Self-Test: What Makes a Nanobody Better Against a Transposase Surface

The target is Transposase and inactivated derivative, from Gammaproteobacteria; the stretch shown may be one domain of it: MDNFKNTDFNALARSQTSIQMKMRLLALAHFQDGKSRTQISQFLKVSRTSVNKWVHVYLTEGLAGLQEKPRTGSTHIY
The starting binder is a nanobody (VHH), numbered sequentially along the chain shown: QVQLVESGGGLVQVGGSLRLSCVVSGSASDDYDSGWYRQAPGKRREMVADIDDDSDPYYAGSVKGRFTISRDNAKKTSYLQMNNVKPEDTGVYYCRLDGDQVYWGQGTQVTVSS

The two are predicted to dock like this:
């Protein structure tokens, strides 16, 4: 796949069984559609901080960074 | 009404440096995130850097270590410092402000030449 080809976040979200992963991918779909992080947080009933984290993780790590680790990643060194 | 004006684009040699500015005008609080995007001809607009309302910066892998995003809330301005530029950095650079809704600037052309 081309590195900058369109990522169809809606299709990826539909294929997930994890509610956590669906939420992250739907947030990115809305972000790609031009919604603000405030609007997304209201839509999905998640904190703006969470939306920011998912946007930034996707920017820096792509889809691989969005995956939830079995151990907690909160407070991790970075 | 919020308006964004980018400036600082132009011609730059490979390996050179350029600083882009995005001035926010209108009634906007400091509670926004600011991002820089670029669009090369025939390609989609891609995010290259983002800086949140706590002034924490984030970068795409393709520009990390070469570009620096910053903001000056007193001047209502976001900056993108581009160092060690490469031909693939050529494109139109857009500022995005993410507040209550999304605002875009008009774009500023950056052309990297040898």
């Amino acid at each position: 796949m081309d590195n900058f080809k369109n990522t169809d976040f809606n299709a990826l979200a539909r294929s997930q069984t994890s509610i956590q992963m669906k939420m992250r991918l739907l947030a990115l779909a809305h972000f790609q559609d031009g919604k603000s992080r405030t609007q997304i947080s209201q839509f999905l009933k998640v904190s703006r901080t969470s939306v920011n984290k998912w946007v930034h993780v996707y920017l820096t790590e792509g889809l691989a960074g969005l995956q939830e680790k079995p151990r907690t990643g909160s407070t991790h060194i970075y | 009404q919020v308006q964004l004006v980018e400036s600082g684009g132009g011609l730059v040699q490979v390996g050179g440096s350029l600083r882009l500015s995005c001035v926010v005008s209108g009634s906007a609080s400091d509670d926004y995130d600011s991002g820089w995007y670029r669009q090369a001809p025939g390609k989609r607009r891609e995010m290259v850097a983002d800086i949140d309302d706590d002034s924490d910066p984030y970068y795409a892998g393709s520009v990390k270590g070469r570009f620096t995003i910053s903001r000056d809330n007193a001047k209502k301005t976001s900056y993108l410092q581009m160092n060690n530029v490469k031909p693939e950095d050529t494109g139109v650079y857009y500022c995005r402000l993410d507040g209550d809704q999304v605002y875009w600037g008009q774009g500023t052309q950056v052309t990297v030449s040898s």
The structures and the outcomes here are computed, not measured: each effect on binding is judged from how a structure prediction model rated the modelled interface.

The first mutant carries G99S, in CDR3 of the binder. In the parent, here the starting design, G99 has no side chain, and its backbone makes an H-bond to the target's S36. What does a small polar side chain do here?

Result: G99S is predicted to bind better, and it becomes part of the parent. The backbone H-bond of S99 now goes to target T38, and the neighboring binder residue D98 gains a salt bridge with target R48. A likely reason is that glycine is the most flexible residue, so any side chain here may steady the loop.

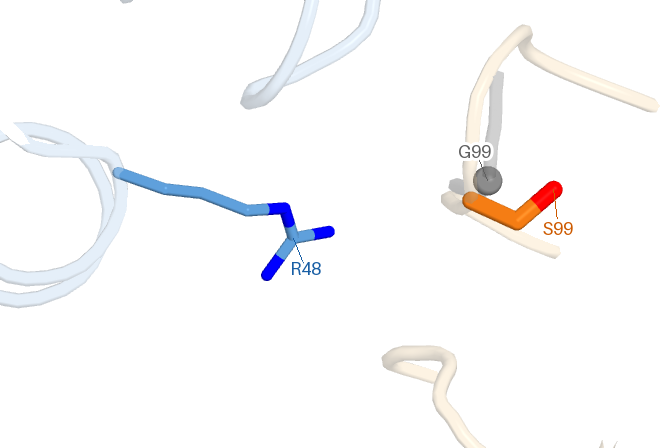
Close-up of G99S in the binder, with the old side chain in gray, the new one in orange and the target's R48 in blue. Here and below, any dashes link polar atoms that lie close in one sampled model; the text counts only contacts that most of the models share.

In D100M, the substitution is one residue further along CDR3. The parent's D100 reaches target S36 through a backbone H-bond, while its acidic side chain has no listed partner. Would a long, greasy side chain make better use of the position?

Result: The mutant is predicted to bind worse, so the parent stays as it is. M100 keeps the backbone H-bond to target S36 and adds contact with target T38, but binder D98 loses its salt bridge with target R48. The new nonpolar contact probably doesn't make up for the lost charge pairing.

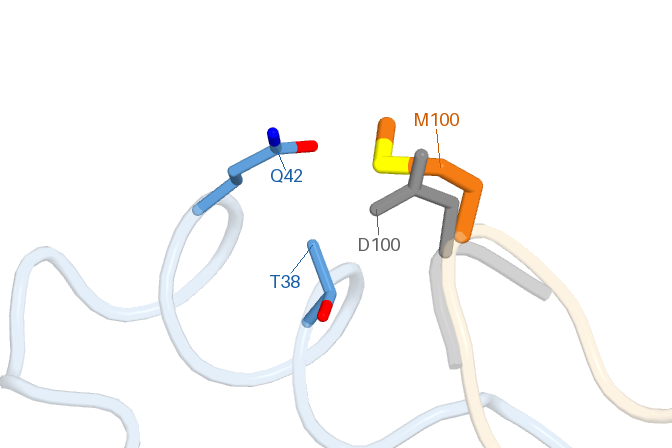
Close-up of D100M in the binder, with the target's T38 and Q42.

D52N turns to CDR2. In the parent, D52 only grazes the target's N52. The substitution keeps the size of the side chain almost unchanged but removes its negative charge. Does that matter for a residue with so little contact?

Result: D52N is computed to be unfavorable and is not kept. N52 of the binder still only grazes N52 of the target, but its neighbors rearrange. Binder D53 gains a salt bridge with target R48 and an H-bond to target N52. Binder D50 loses its H-bond and its packing against target H56, and Y58 moves from target H56 to L59. The losses around H56 seem to outweigh the gains.

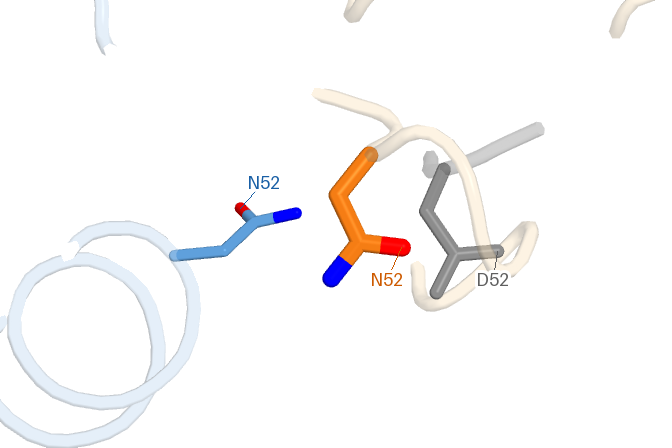
Close-up of D52N in the binder, with the target's N52.

D33N makes the same kind of exchange, acid to amide, in CDR1. D33 is far more engaged: it lies against target R37 and forms salt bridges with both R37 and R48 of the target. What happens when its charge goes?

Result: The substitution is expected to enhance affinity, and the parent now carries D33N along with G99S. N33 still lies against target R37 and makes H-bonds to target R48 and N52, while binder D52 gains an H-bond to target N52. An amide is neutral and polar, so it can pair with N52 as well as with an arginine. The other acids, D50 and D98, still supply negative charge to the target's arginines.

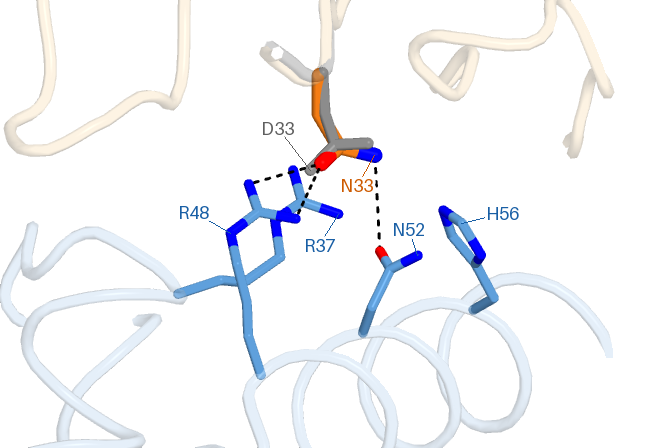
Close-up of D33N in the binder, with the target's R37, R48, N52 and H56.

Q101E adds a negative charge to CDR3. The parent's Q101 has only slight contact with target S36 and Q39. Since the target has several basic residues nearby, does one more acid help?

Result: A predicted loss, and the parent is unchanged. E101 touches S36 and Q39 of the target as lightly as before. Elsewhere, binder D31 gains a salt bridge with target R48 and Y58 gains contact with target L59, but D50 loses its packing against target H56 and R96 loses its H-bond to the backbone of target K35. The new charge probably adds little because the residues it touches are uncharged.

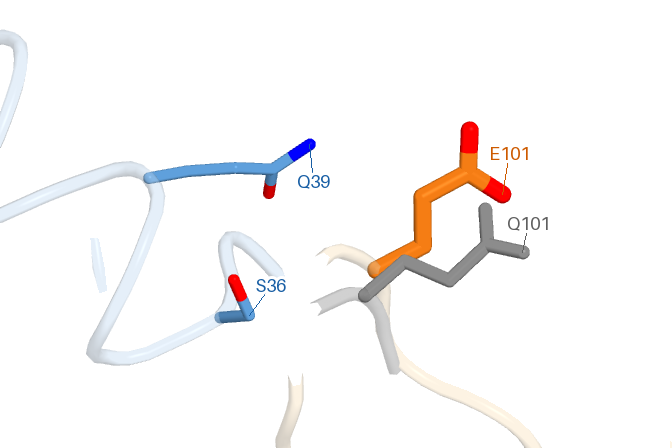
Close-up of Q101E in the binder, with the target's S36 and Q39.

V102I enlarges a nonpolar CDR3 side chain by a single carbon. In the parent, V102 sits against target S36. Is there room for a little more bulk?

Result: The mutant is predicted to bind far worse, and V102 stays. I102 still touches target S36, but the whole pose shifts. Binder M47 loses target F31, D50 loses its packing against target H56, and D52 loses its H-bond to target N52. Binder R44 ends up close to target K5, which has the same charge, although D53 picks up a salt bridge with target R48 and an H-bond to target N52. The spot may simply be too tight for the larger side chain.

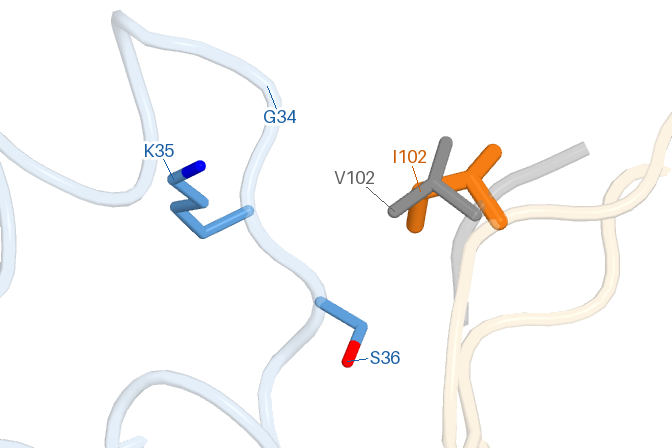
Close-up of V102I in the binder, with the target's G34, K35 and S36.

D98H tests the busiest residue of CDR3. The parent's D98 lies against target S36 and R37, forms salt bridges with target R37 and R48, makes a side-chain H-bond to the backbone of R37, and adds a backbone H-bond to R48. Can histidine take over?

Result: D98H is computed to be strongly unfavorable, and D98 is retained. The model gives no reliable placement for this mutant, so no new contacts can be described. The likely cause is charge: histidine is neutral or positive, and so cannot replace an acid that sits between two arginines.

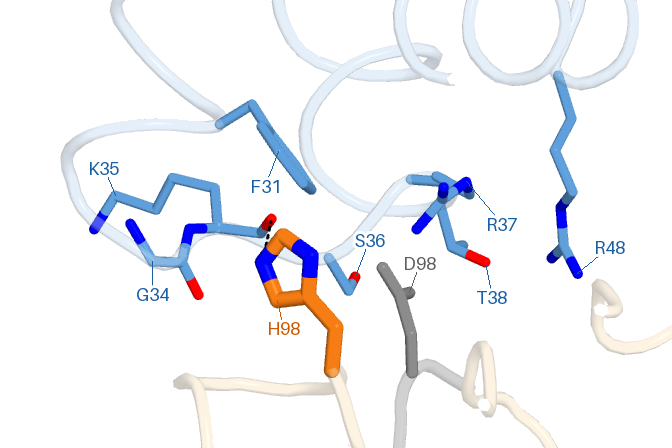
Close-up of D98H in the binder, with the target's F31, G34, K35, S36, R37, T38 and R48.

R96P replaces a long, charged CDR3 side chain with a short, rigid one. In the parent, R96 rests on target F31 and makes an H-bond to the backbone of target K35, yet it also lies near target R37, a like charge. Does removing that repulsion pay?

Result: Affinity is expected to fall sharply, and R96 remains in the parent. P96 has no lasting contact with the target, and the pose shifts. Binder Y58 trades target H56 for L59, and D100 loses its backbone H-bond to target S36. Proline has neither the reach nor the polar group of arginine, which probably costs more than the relieved repulsion returns.

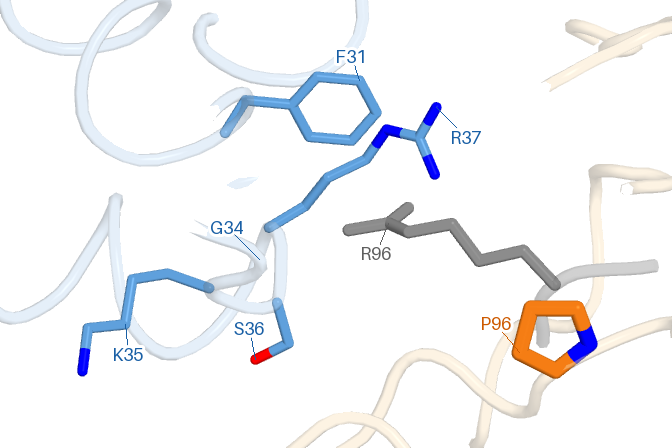
Close-up of R96P in the binder, with the target's F31, G34, K35, S36 and R37.

S34V swaps a small polar residue for a nonpolar one in CDR1, right beside N33. The parent's S34 has no lasting contact with the target. Can a substitution away from the interface change the prediction?

Result: Yes, S34V is predicted to bind better, and it joins D33N and G99S in the parent. V34 does not contact the target either, and no other contact is reported to change. The contacts therefore don't explain the gain; any effect would have to be indirect, within the binder itself.

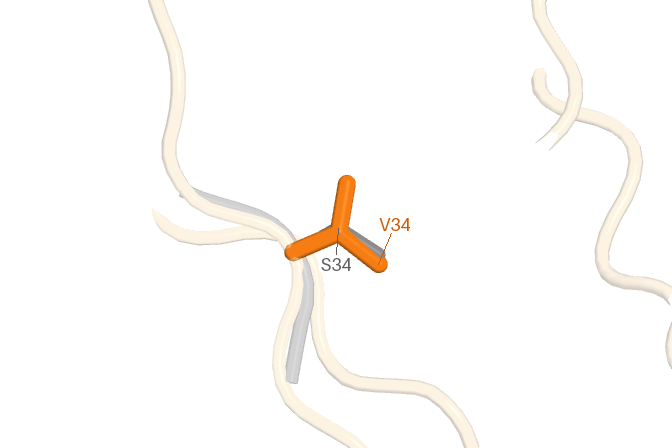
Close-up of S34V in the binder, with no target residue close enough to be drawn.

Y59S trims a large aromatic side chain in CDR2 to a very small one. The parent's Y59 makes only light contact with target L59 and T60. Is so modest a contact worth keeping?

Result: The prediction is for weaker binding, and Y59 stays. S59 loses its hold on the target and the pose shifts. Binder Y58 leaves target H56 for L59, and D50 loses both its H-bond to target H56 and its packing there. Serine is probably too small to fill the space that tyrosine occupies.

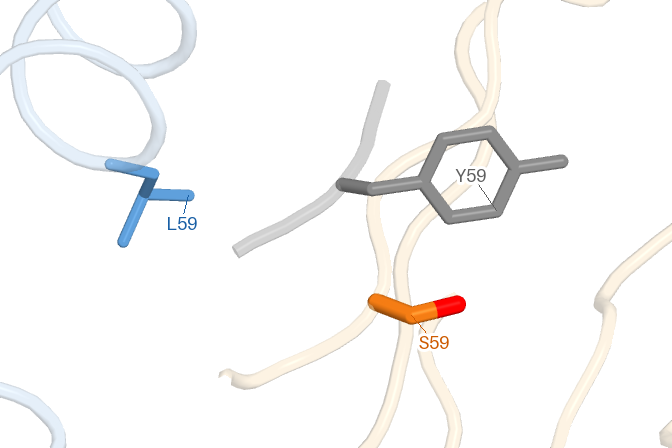
Close-up of Y59S in the binder, with the target's L59.

Y59N tries a mid-sized polar side chain at the same position, again replacing the tyrosine that lightly touches target L59 and T60. Does the extra size over serine rescue it?

Result: No; this substitution too is expected to reduce affinity, and the parent is kept. N59 has no lasting target contact. Binder Y58 gains target L59, but D50 loses its packing against target H56, and D100 loses its backbone H-bond to target S36. Like serine, asparagine lacks an aromatic ring, which may be what the position needs.

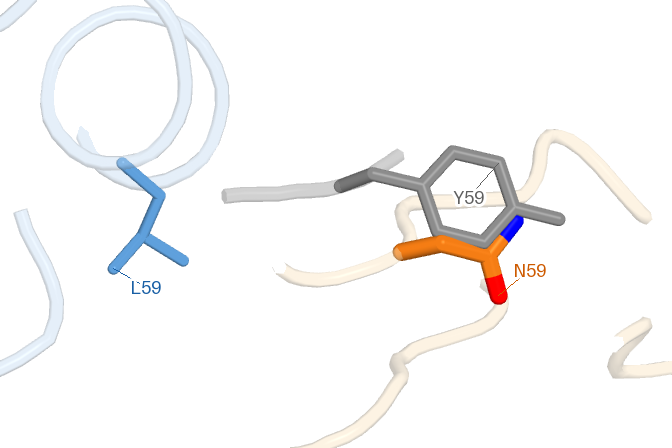
Close-up of Y59N in the binder, with the target's L59.

Y59W keeps an aromatic side chain but makes it larger. The starting point is the same tyrosine, with its light touch on target L59 and T60. Is more aromatic surface better?

Result: A large predicted loss, and the parent is unchanged. W59 makes no lasting contact with the target, binder Y58 loses target T60, and D100 loses its backbone H-bond to target S36. Tryptophan is aromatic but bulkier, so size is the likely problem.

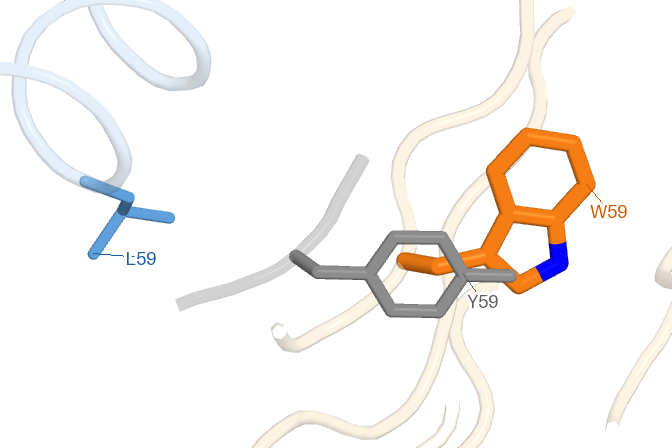
Close-up of Y59W in the binder, with the target's L59.

S99A goes back to the CDR3 position that was glycine at the start. The parent's S99 makes backbone H-bonds to target S36 and T38. Is the serine's hydroxyl needed?

Result: The mutant is computed to be about equal to the parent, which therefore stays. A99 keeps the backbone H-bond to target S36 but not the one to T38. Since alanine does about as well, the hydroxyl appears to matter little.

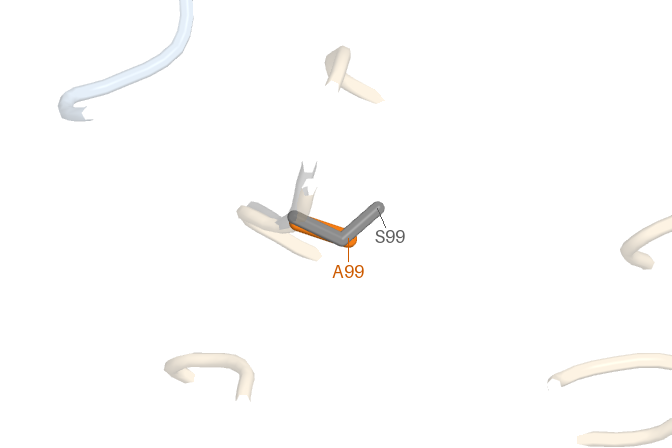
Close-up of S99A in the binder, with no target residue close enough to be drawn.

Y59F removes only the hydroxyl from the CDR2 tyrosine that brushes target L59 and T60, leaving the ring in place. Does the position need its polar group?

Result: No clear change is predicted, and Y59 is kept. F59 touches target L59 and T60 as lightly as tyrosine does, though binder S99 loses its backbone H-bond to target T38. The ring, rather than the hydroxyl, seems to be what counts.

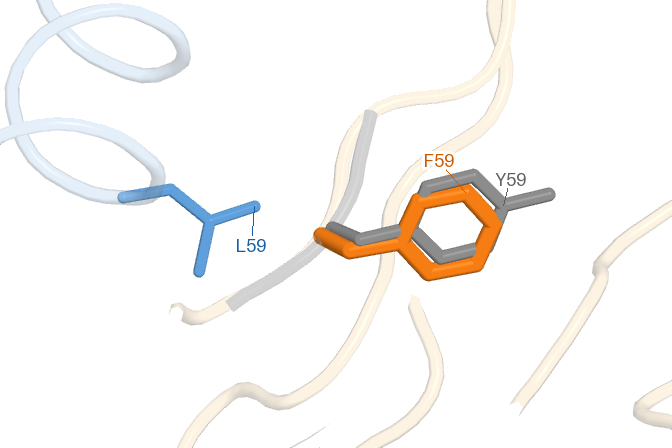
Close-up of Y59F in the binder, with the target's L59.

Y58D places an acid at the neighboring CDR2 position. The parent's Y58 lies against target H56 and T60. Could a negative charge beside a histidine do the work of an aromatic ring?

Result: Y58D is predicted to bind far worse, and Y58 stays. No dependable placement emerges for the mutant, so its contacts cannot be read. Aspartate is short and has no ring, so it probably cannot cover the surface that tyrosine does.

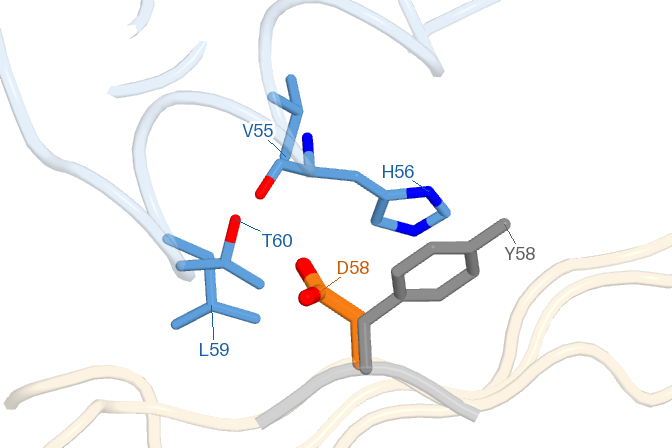
Close-up of Y58D in the binder, with the mutant laid onto the parent's pose and the target's V55, H56, L59 and T60.

Q101E is tried again, now in a parent that also carries S34V. As before, Q101 has only slight contact with target S36 and Q39. Does the changed background alter the verdict?

Result: This time the substitution is computed to be neutral, and Q101 is kept. E101 grazes the same two target residues, and no other contact is reported to change. In neither background does the added charge bring a predicted gain, which fits its uncharged surroundings.

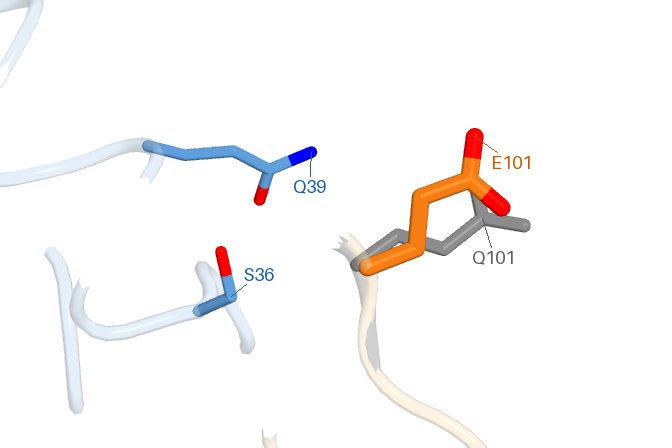
Close-up of Q101E in the binder, with the target's S36 and Q39.

Y58R puts a long, positively charged side chain where tyrosine lies against target H56 and T60. Arginine has the reach to cover both residues. Is reach enough?

Result: Binding is predicted to be worse, and the parent does not change. R58 still lies against H56 and T60 of the target, so the listed contacts don't account for the loss. One possibility is that a positive charge suits this basic target less well than a neutral ring.

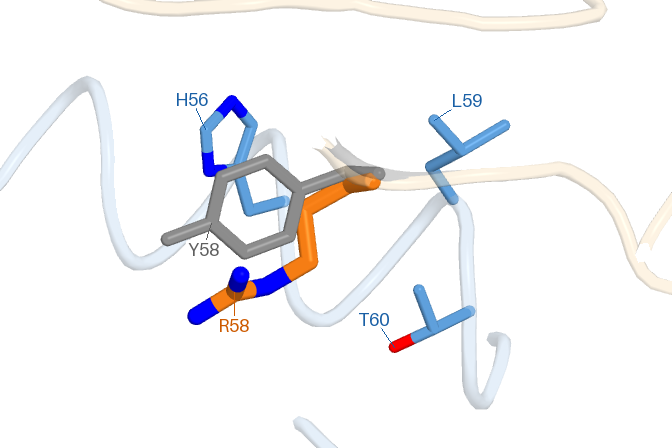
Close-up of Y58R in the binder, with the target's H56, L59 and T60.

N33P returns to CDR1. The parent's N33 lies against target R37 and makes H-bonds to target R48 and N52. Can a rigid, nonpolar residue hold the same place?

Result: The mutant is expected to lose a great deal of affinity, and N33 stays. P33 lies against target R37 and R48 but makes no H-bond. Binder D98 loses its salt bridge and its backbone H-bond to target R48, and S99 loses its backbone H-bond to target T38; a new salt bridge from binder D53 to target R48 doesn't compensate. Proline has no amide side chain to offer R48 and N52, which is probably part of the cost.

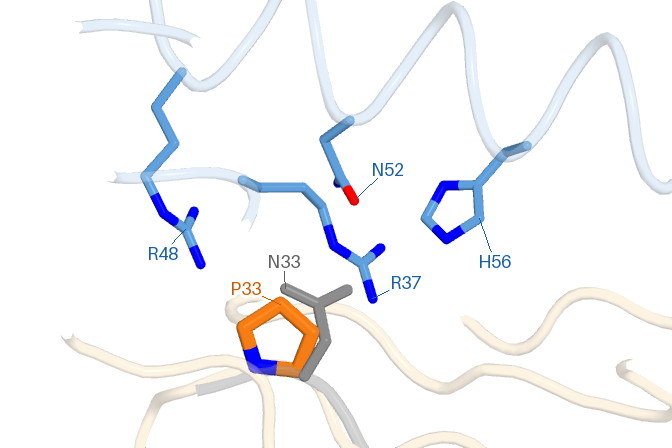
Close-up of N33P in the binder, with the target's R37, R48, N52 and H56.

The best design is therefore the parent with G99S, D33N and S34V, and it is predicted to bind far better than the starting nanobody: QVQLVESGGGLVQVGGSLRLSCVVSGSASDDYNVGWYRQAPGKRREMVADIDDDSDPYYAGSVKGRFTISRDNAKKTSYLQMNNVKPEDTGVYYCRLDSDQVYWGQGTQVTVSS

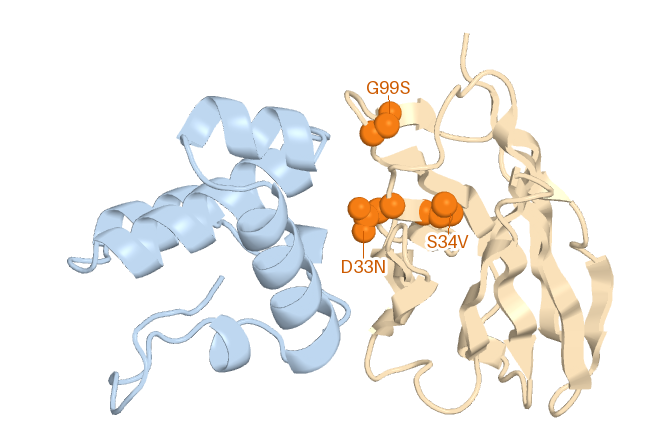
The whole final complex, with the target in pale blue, the binder in pale orange, and the side chains that differ from the start as orange spheres.

What does this target want from a binder? Above all, the predictions favor well-placed negative charge facing the target's R37 and R48. Binder D98 carries most of that load, and histidine there is strongly disfavored. D50 also pairs with R37 and contacts H56, though it is never varied. More acid is not automatically better: at position 33 a neutral amide is preferred to aspartate, and at 101 a glutamate brings no gain. At 52, however, aspartate is preferred to asparagine.

Position 96 favors a long side chain with a polar end, able to rest on target F31 and reach the backbone of K35. Position 58 favors tyrosine against target H56 and T60; neither an acid nor an arginine replaces it. Position 59 wants a single aromatic ring, with tyrosine and phenylalanine about equal, smaller polar residues worse and tryptophan much worse. Position 102 favors valine, and even one extra carbon is costly. At 99 a small side chain is enough, with serine and alanine about equal. At 100 aspartate is preferred to methionine. M47, which lies against target F31, V55 and L59, is untested.

The predictions advise against proline at 33 or 96, added bulk at 59 or 102, and the loss of the acid at 98. The gain from valine at 34 is best treated as an observation without an explanation, since that residue never touches the target.